The target is a polymerase nucleotidyl transferase domain-containing protein from Rhodococcus.

Target sequence: MAAPARSPDSDHLRAVLAARRAEVRRTLAKYGAFDAKLFGSVARGDAGPNSDIDLMVSIEAPEYEQVVSMLGLADELSELLGAKVDVVARGVAKDVVSETAVADMIDV

Starting nanobody, numbered sequentially along the chain: EVQLVESGGGLVQPGRSLTLSCAASGFTFSSYVMGWYRQAPGKQRELVAAIGSHSALYADSVKGRFTISRDNAKNSIYLQMNSLRPEDTALYYCAAYNVNTREYYWGQGTQVTVSS

Here is the predicted structure of the unmutated complex.
Amino acid sequence: MAAPARSPDSDHLRAVLAARRAEVRRTLAKYGAFDAKLFGSVARGDAGPNSDIDLMVSIEAPEYEQVVSMLGLADELSELLGAKVDVVARGVAKDVVSETAVADMIDV
Amino acid sequence: EVQLVESGGGLVQPGRSLTLSCAASGFTFSSYVMGWYRQAPGKQRELVAAIGSHSALYADSVKGRFTISRDNAKNSIYLQMNSLRPEDTALYYCAAYNVNTREYYWGQGTQVTVSS
């Protein structure tokens, strides 16, 4: 049996992200965020109608600054993309990092 | 001038509740990620909770017990602290982080003491 195709919501959200890639990268750079990866259901291709765009980033800063940057990035990117974006910093959410397969991530 | 004024601290018994408030002035409130931090004697200042426009993040030690909220019309954030424990005793600081300028501002703090 062939693997199932990507869900329509996954295709849509990936397209939204791709259409604004340059603006997304500028916003990430504004916060000093680098090595951004798309992960979660959108990256896997099984997103549903209520799925978020999940981004994992690195930020070289003290933990409290990473926390506020994660929230600021999520707000700005959600507004930019017209979809809910969650941002996870590797230095803050180490459980999410260790539980996320690298092969499921997509370069942003 | 940016100012953050905390209030609502006090002495309470374990298991009780307190609500902290932070009134902000001197900046465009909606452009800031807001938060509560605390510092106990002999310890480093630590994050308690932070809130953006759409979501909040909590320290593991307070999840399920504390709730951060913001009211942009009143330029204020709040921290509802339920099921207080002696280890929550600390000086609680309101903080603002401007995502555009990367500036941090801190209040002077309000003391919370949880003791029998």
């Amino acid at each position: 049996m062939a693997a199932p195709a990507r869900s329509p919501d996954s295709d849509h959200l990936r397209a939204v992200l791709a259409a604004r890639r340059a603006e997304v990268r500028r916003t990430l750079a504004k916060y000093g965020a680098f090595d951004a990866k798309l992960f979660g259901s959108v990256a896997r291709g099984d997103a549903g109608p209520n799925s978020d765009i999940d981004l994992m980033v690195s930020i070289e800063a003290p933990e409290y600054e990473q926390v506020v940057s994660m929230l600021g990035l999520a707000d700005e990117l959600s507004e930019l993309l017209g979809a809910k974006v969650d941002v996870v910093a590797r230095g803050v959410a180490k459980d999410v990092v260790s539980e996320t397969a690298v092969a499921d991530m997509i370069d942003v | 001038e940016v100012q953050l004024v905390e209030s609502g601290g006090g002495l309470v018994q374990p298991g009780r509740s307190l609500t902290l408030s932070c009134a902000a002035s001197g900046f465009t409130f909606s452009s800031y990620v807001m938060g509560w931090y605390r510092q106990a004697p002999g310890k480093q200042r630590e994050l308690v909770a932070a809130i953006g426009s759409h979501s909040a993040l909590y320290a593991d030690s307070v999840k399920g017990r504390f709730t951060i909220s913001r009211d942009n019309a009143k330029n204020s954030i709040y921290l509802q602290m339920n099921s207080l424990r002696p280890e929550d005793t600390a000086l609680y600081y309101c903080a603002a982080y401007n995502v555009n300028t990367r500036e941090y501002y801190w209040g002077q703090g309000t003391q919370v003491t949880v003791s029998s």

None of these binders has been made or tested, so all structures and binding effects are predictions.

Does binding survive the replacement of Y to H at position 104, where the binder's CDR3 rests against target Y64? Yes, it is predicted to stay intact. Histidine keeps that contact, suggesting that a smaller ring suffices, although binder H54 loses its hydrogen bond to target D75. The starting design is kept.

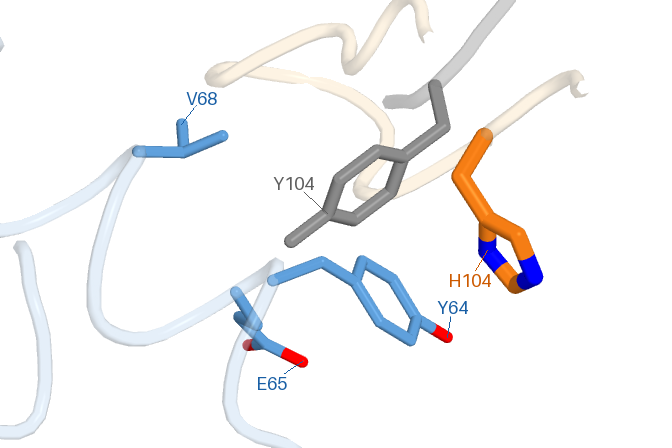
Y to H at position 104 near target Y64, E65 and V68, with the old side chain gray, the new orange and target residues blue. Throughout, dashed lines are the polar contacts of just the one model drawn; a bond that most other predictions lack is treated as absent in the text.

Binder Y97 touches target V68, while binder R102 lies against target Y31 and hydrogen-bonds to the K30 backbone. Does pairing Y to H at position 97 with R to L at position 102 weaken binding? No, predicted binding looks unaffected. H97 still meets V68, but L102 finds no lasting partner, so the arginine's contacts may be dispensable. Neither replacement is kept.

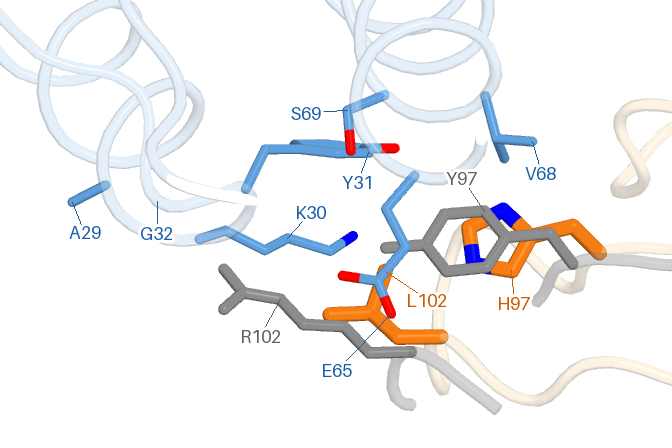
Y to H at position 97 and R to L at position 102, near target K30, Y31 and V68.

Does V to K at position 99, where CDR3 touches target Y31, improve binding, or is it a liability? Neither; it is predicted to be neutral and is set aside. The lysine's placement is too uncertain to explain why.

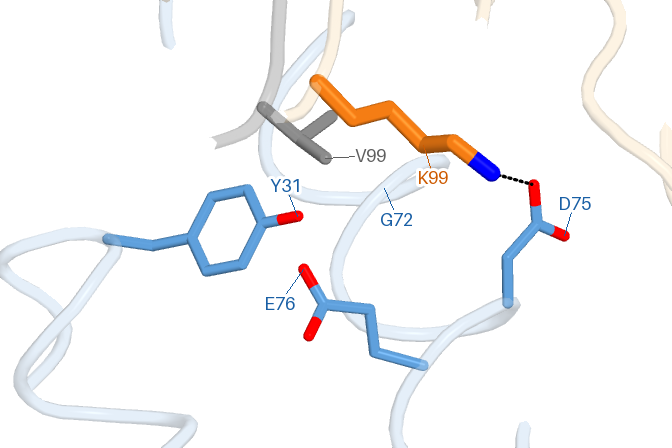
V to K at position 99, near target Y31, D75 and E76.

Binder A50 grazes target V67 and L71, and binder Y97 meets target V68. Is A to F at position 50, with Y to H at position 97, a gain, a loss or neutral? Neutral, as computed. Neither new ring can be placed reliably, and the starting design stays.

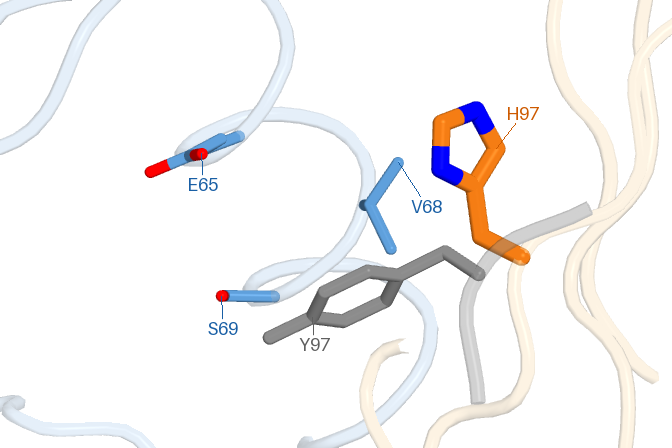
Y to H at position 97, near target E65, V68 and S69.

Binder G52 brushes target L71 and D75, while binder R102 contacts target K30 and Y31. Would you estimate that G to D at position 52, with R to H at position 102, strengthens, weakens or preserves binding? It weakens binding, by this prediction, and is dropped. The structure is uncertain, but position 102 has already tolerated leucine, so suspicion falls on the new negative charge near D75.

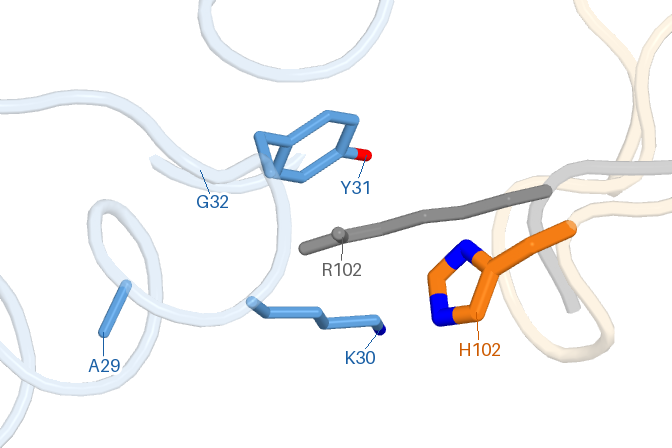
R to H at position 102, overlaid on the earlier design's pose, near target K30 and Y31.

Binder N100 hydrogen-bonds to target K30. Is N to Q at position 100 an improvement over the best design so far? No, it is predicted to be on par and is not kept. The longer glutamine only skims K30, suggesting that the hydrogen bond contributes little.

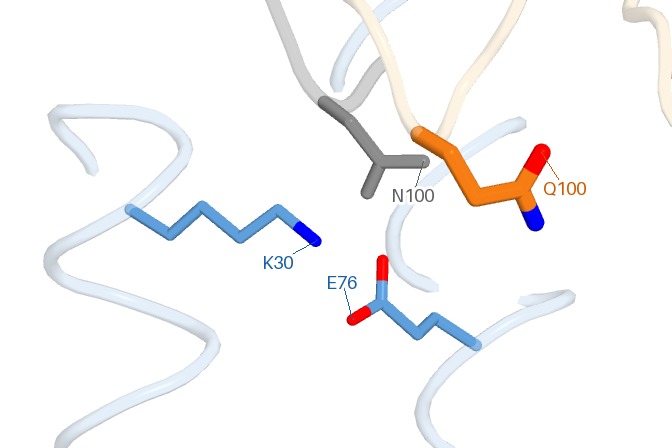
N to Q at position 100, near target K30 and E76.

In the binder's CDR2, S53 sits against target D75, with both backbone and side-chain hydrogen bonds. Does binding survive S to D at position 53 intact? No, predicted binding weakens, so serine stays. No reliable structure emerges, but repulsion between the two aspartates is a likely cause.

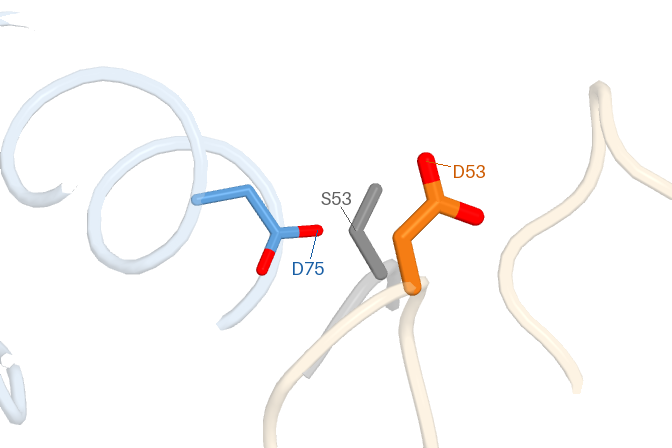
S to D at position 53, near target D75.

Does S to N at position 53, beside target D75, weaken binding when combined with Y to W at position 97, beside target V68? No, it strengthens predicted binding, and both replacements carry forward. The uncharged N53 preserves the bonds to D75, W97 spans target V68 and S69, and binder H54 gains contact with target S78. Tryptophan's broader ring may cover the helix better, though this variant cannot separate the two effects.

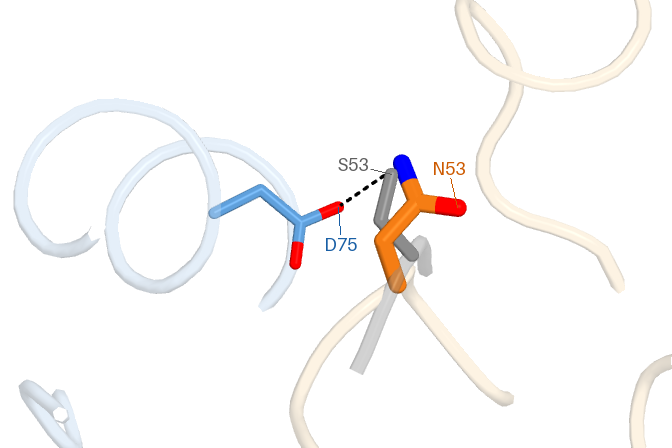
S to N at position 53, near target D75.

Binder V99 leans on target Y31. Does V to R at position 99 improve binding, or is it a liability? It greatly improves predicted binding and joins the best design so far. Arginine keeps the Y31 contact and forms a salt bridge with target E79. Elsewhere, binder S55 bonds to target D86 and binder W97 reaches Y31, while binder H54 and L57 give up contacts. Lysine was neutral here in the starting design, so charge alone seems insufficient; arginine's reach, its forked tip or the presence of W97 may matter.

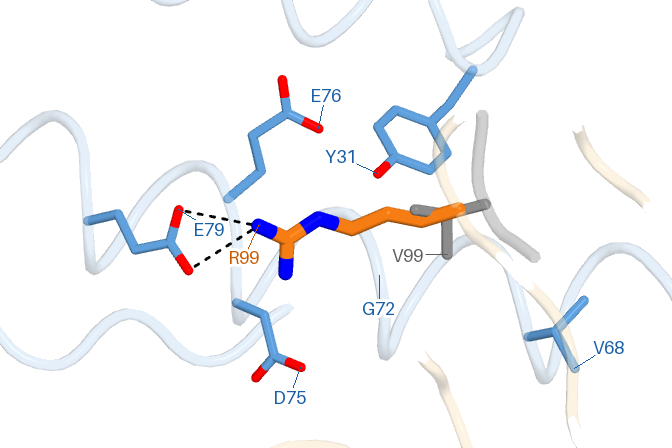
V to R at position 99, near target Y31, E76 and E79.

Binder H54 now rests against target K84. Would you label H to Y at position 54 a gain, a loss or neutral? Neutral, by prediction, so histidine stays. Tyrosine touches target D75, S78 and K84, with backbone hydrogen bonds to D75 and K84, and binder R99 gains a salt bridge to D75. Binder W97 loses target S69, which may offset these additions.

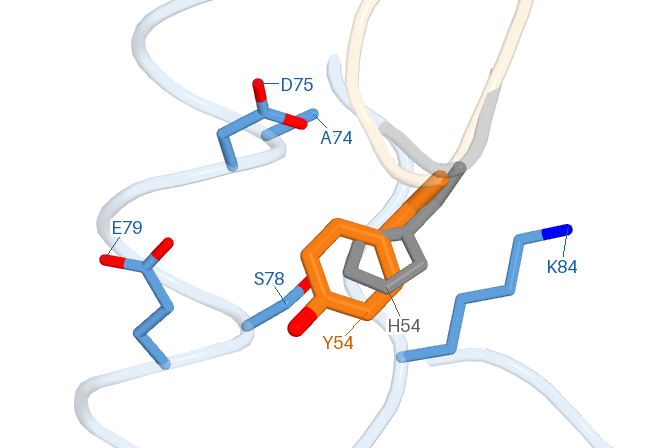
H to Y at position 54, near target D75, S78 and K84.

Binder S55 hydrogen-bonds to target D86, and binder L57 touches target M70. What is your best estimate for S to R at position 55 with L to I at position 57? The pair preserves binding, as computed, and is not adopted. R55 forms a salt bridge with D86 and bonds to the target's V87 backbone, while I57 meets target V67, M70 and L71. These richer contacts leave the lack of gain unexplained.

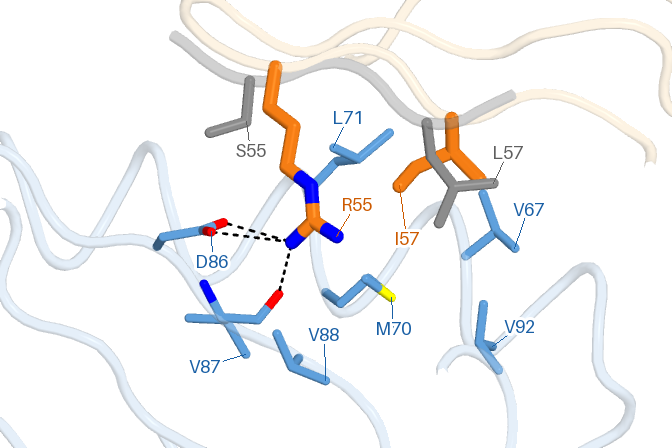
S to R at position 55 and L to I at position 57, near target M70, L71 and D86.

Binder G52 lies just within reach of target L71 and D75. Is G to K at position 52 an improvement over the best design so far? No, it is a large predicted step backward and is discarded. Its structure is uncertain, but variants with either charge here have now fared worse, suggesting a need for glycine's small size or backbone flexibility.

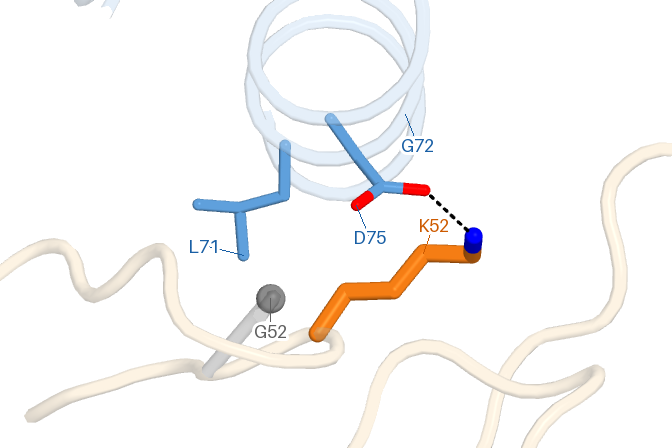
G to K at position 52, near target L71, G72 and D75.

Binder I51 hardly reaches target L71, while binder S55 bonds to target D86. Does binding survive I to V at position 51 with S to E at position 55? Yes, it is predicted to remain intact, though neither is kept. V51 stays peripheral. E55 forms a salt bridge with target K84 but approaches the target's acidic D52 and D86, so attraction and repulsion may cancel.

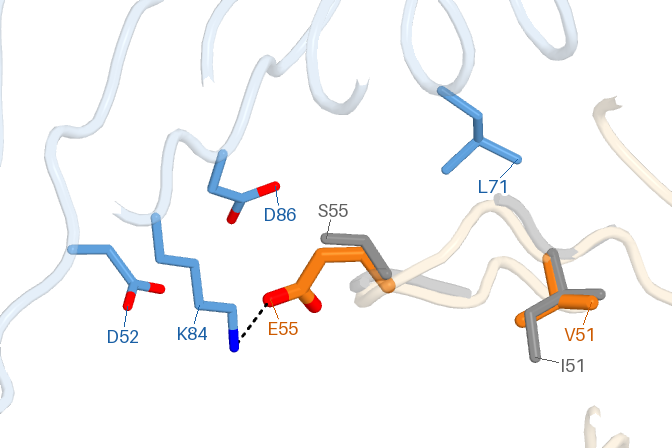
I to V at position 51 and S to E at position 55, near target L71, K84 and D86.

Binder A56 grazes target L71, and binder W97 covers target Y31, V68 and S69. Does A to S at position 56 with W to Y at position 97 weaken binding? Yes, predicted binding falls sharply, and both are dropped. S56 still only grazes L71, but Y97 retains just V68, and binder S55 loses its bond to target D86. The smaller ring is the likelier cause, although it is not tested alone.

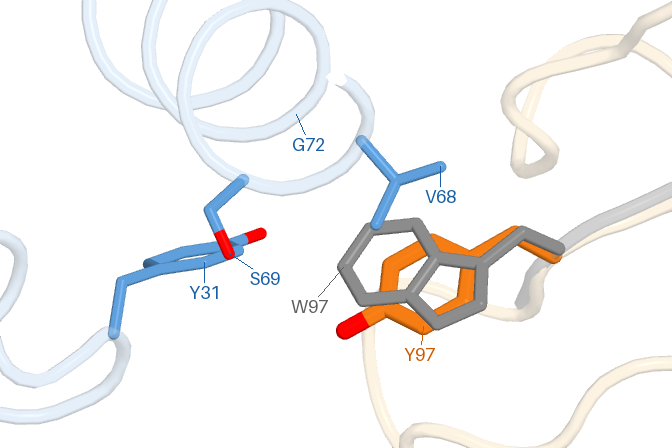
W to Y at position 97, near target Y31, V68 and S69.

Binder L57 touches target M70, and binder Y104 now sits against target V68. Does L to Y at position 57 with Y to F at position 104 improve binding, or is it a liability? It improves predicted binding, and both carry forward. Y57 lies across target V67, M70 and V92 and hydrogen-bonds to E63, while F104 meets target Y64 and V68. Tyrosine plausibly suits a hydrophobic patch with a polar edge, but either replacement could be responsible.

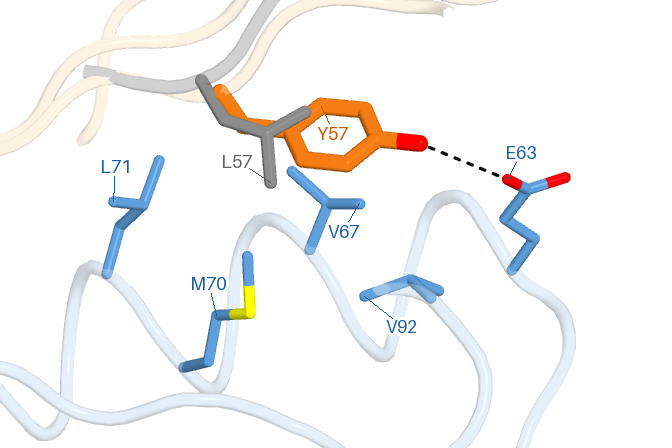
L to Y at position 57, near target E63, V67, M70 and V92.

Binder H54 now bonds to target S78 and touches K84, while binder A56 brushes target L71. Is H to Y at position 54 with A to S at position 56 a gain, a loss or neutral? Neutral, as modelled, so neither is kept. Y54 again makes backbone hydrogen bonds with target D75 and K84, and binder R99 pairs with D75, but binder S55 loses its bond to target D86. S56 stays marginal, and its tolerance here further suggests that the earlier sharp drop comes from losing W97.

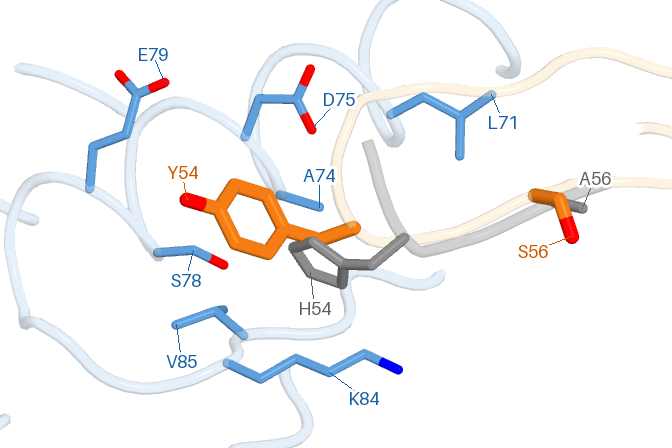
H to Y at position 54 and A to S at position 56, near target L71, D75, S78 and K84.

The best design overall carries N53, Y57, W97, R99 and F104, and is predicted to bind far better than the start, with a confidently modelled interface: EVQLVESGGGLVQPGRSLTLSCAASGFTFSSYVMGWYRQAPGKQRELVAAIGNHSAYYADSVKGRFTISRDNAKNSIYLQMNSLRPEDTALYYCAAWNRNTREFYWGQGTQVTVSS

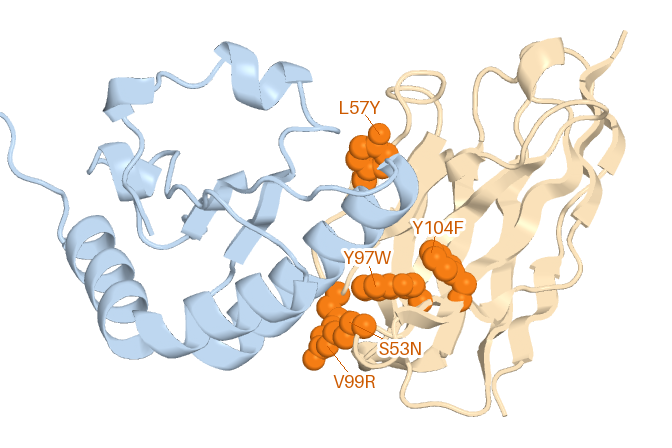
The final complex, with the target pale blue, the binder pale orange and side chains that differ from the start as orange spheres.

The predictions favor a binder that covers the target's hydrophobic helical surface with aromatic rings and meets nearby acids with hydrogen-bond donors. The clearest preference is arginine at position 99, reaching target Y31 and E79, followed by tryptophan at 97, across target Y31, V68 and S69. Tyrosine at 57 and phenylalanine at 104 are favored as a pair, alongside the unchanged hydrophobic contacts of binder V33 and L47. Position 53 suits an uncharged partner for target D75, such as serine or asparagine.

The predictions also favor keeping glycine at 52, avoiding aspartate near target D75 and retaining the large ring at 97. Binder positions 54, 55, 100 and 102 tolerate change, and extra contacts at 54 and 55 bring no predicted gain in binding.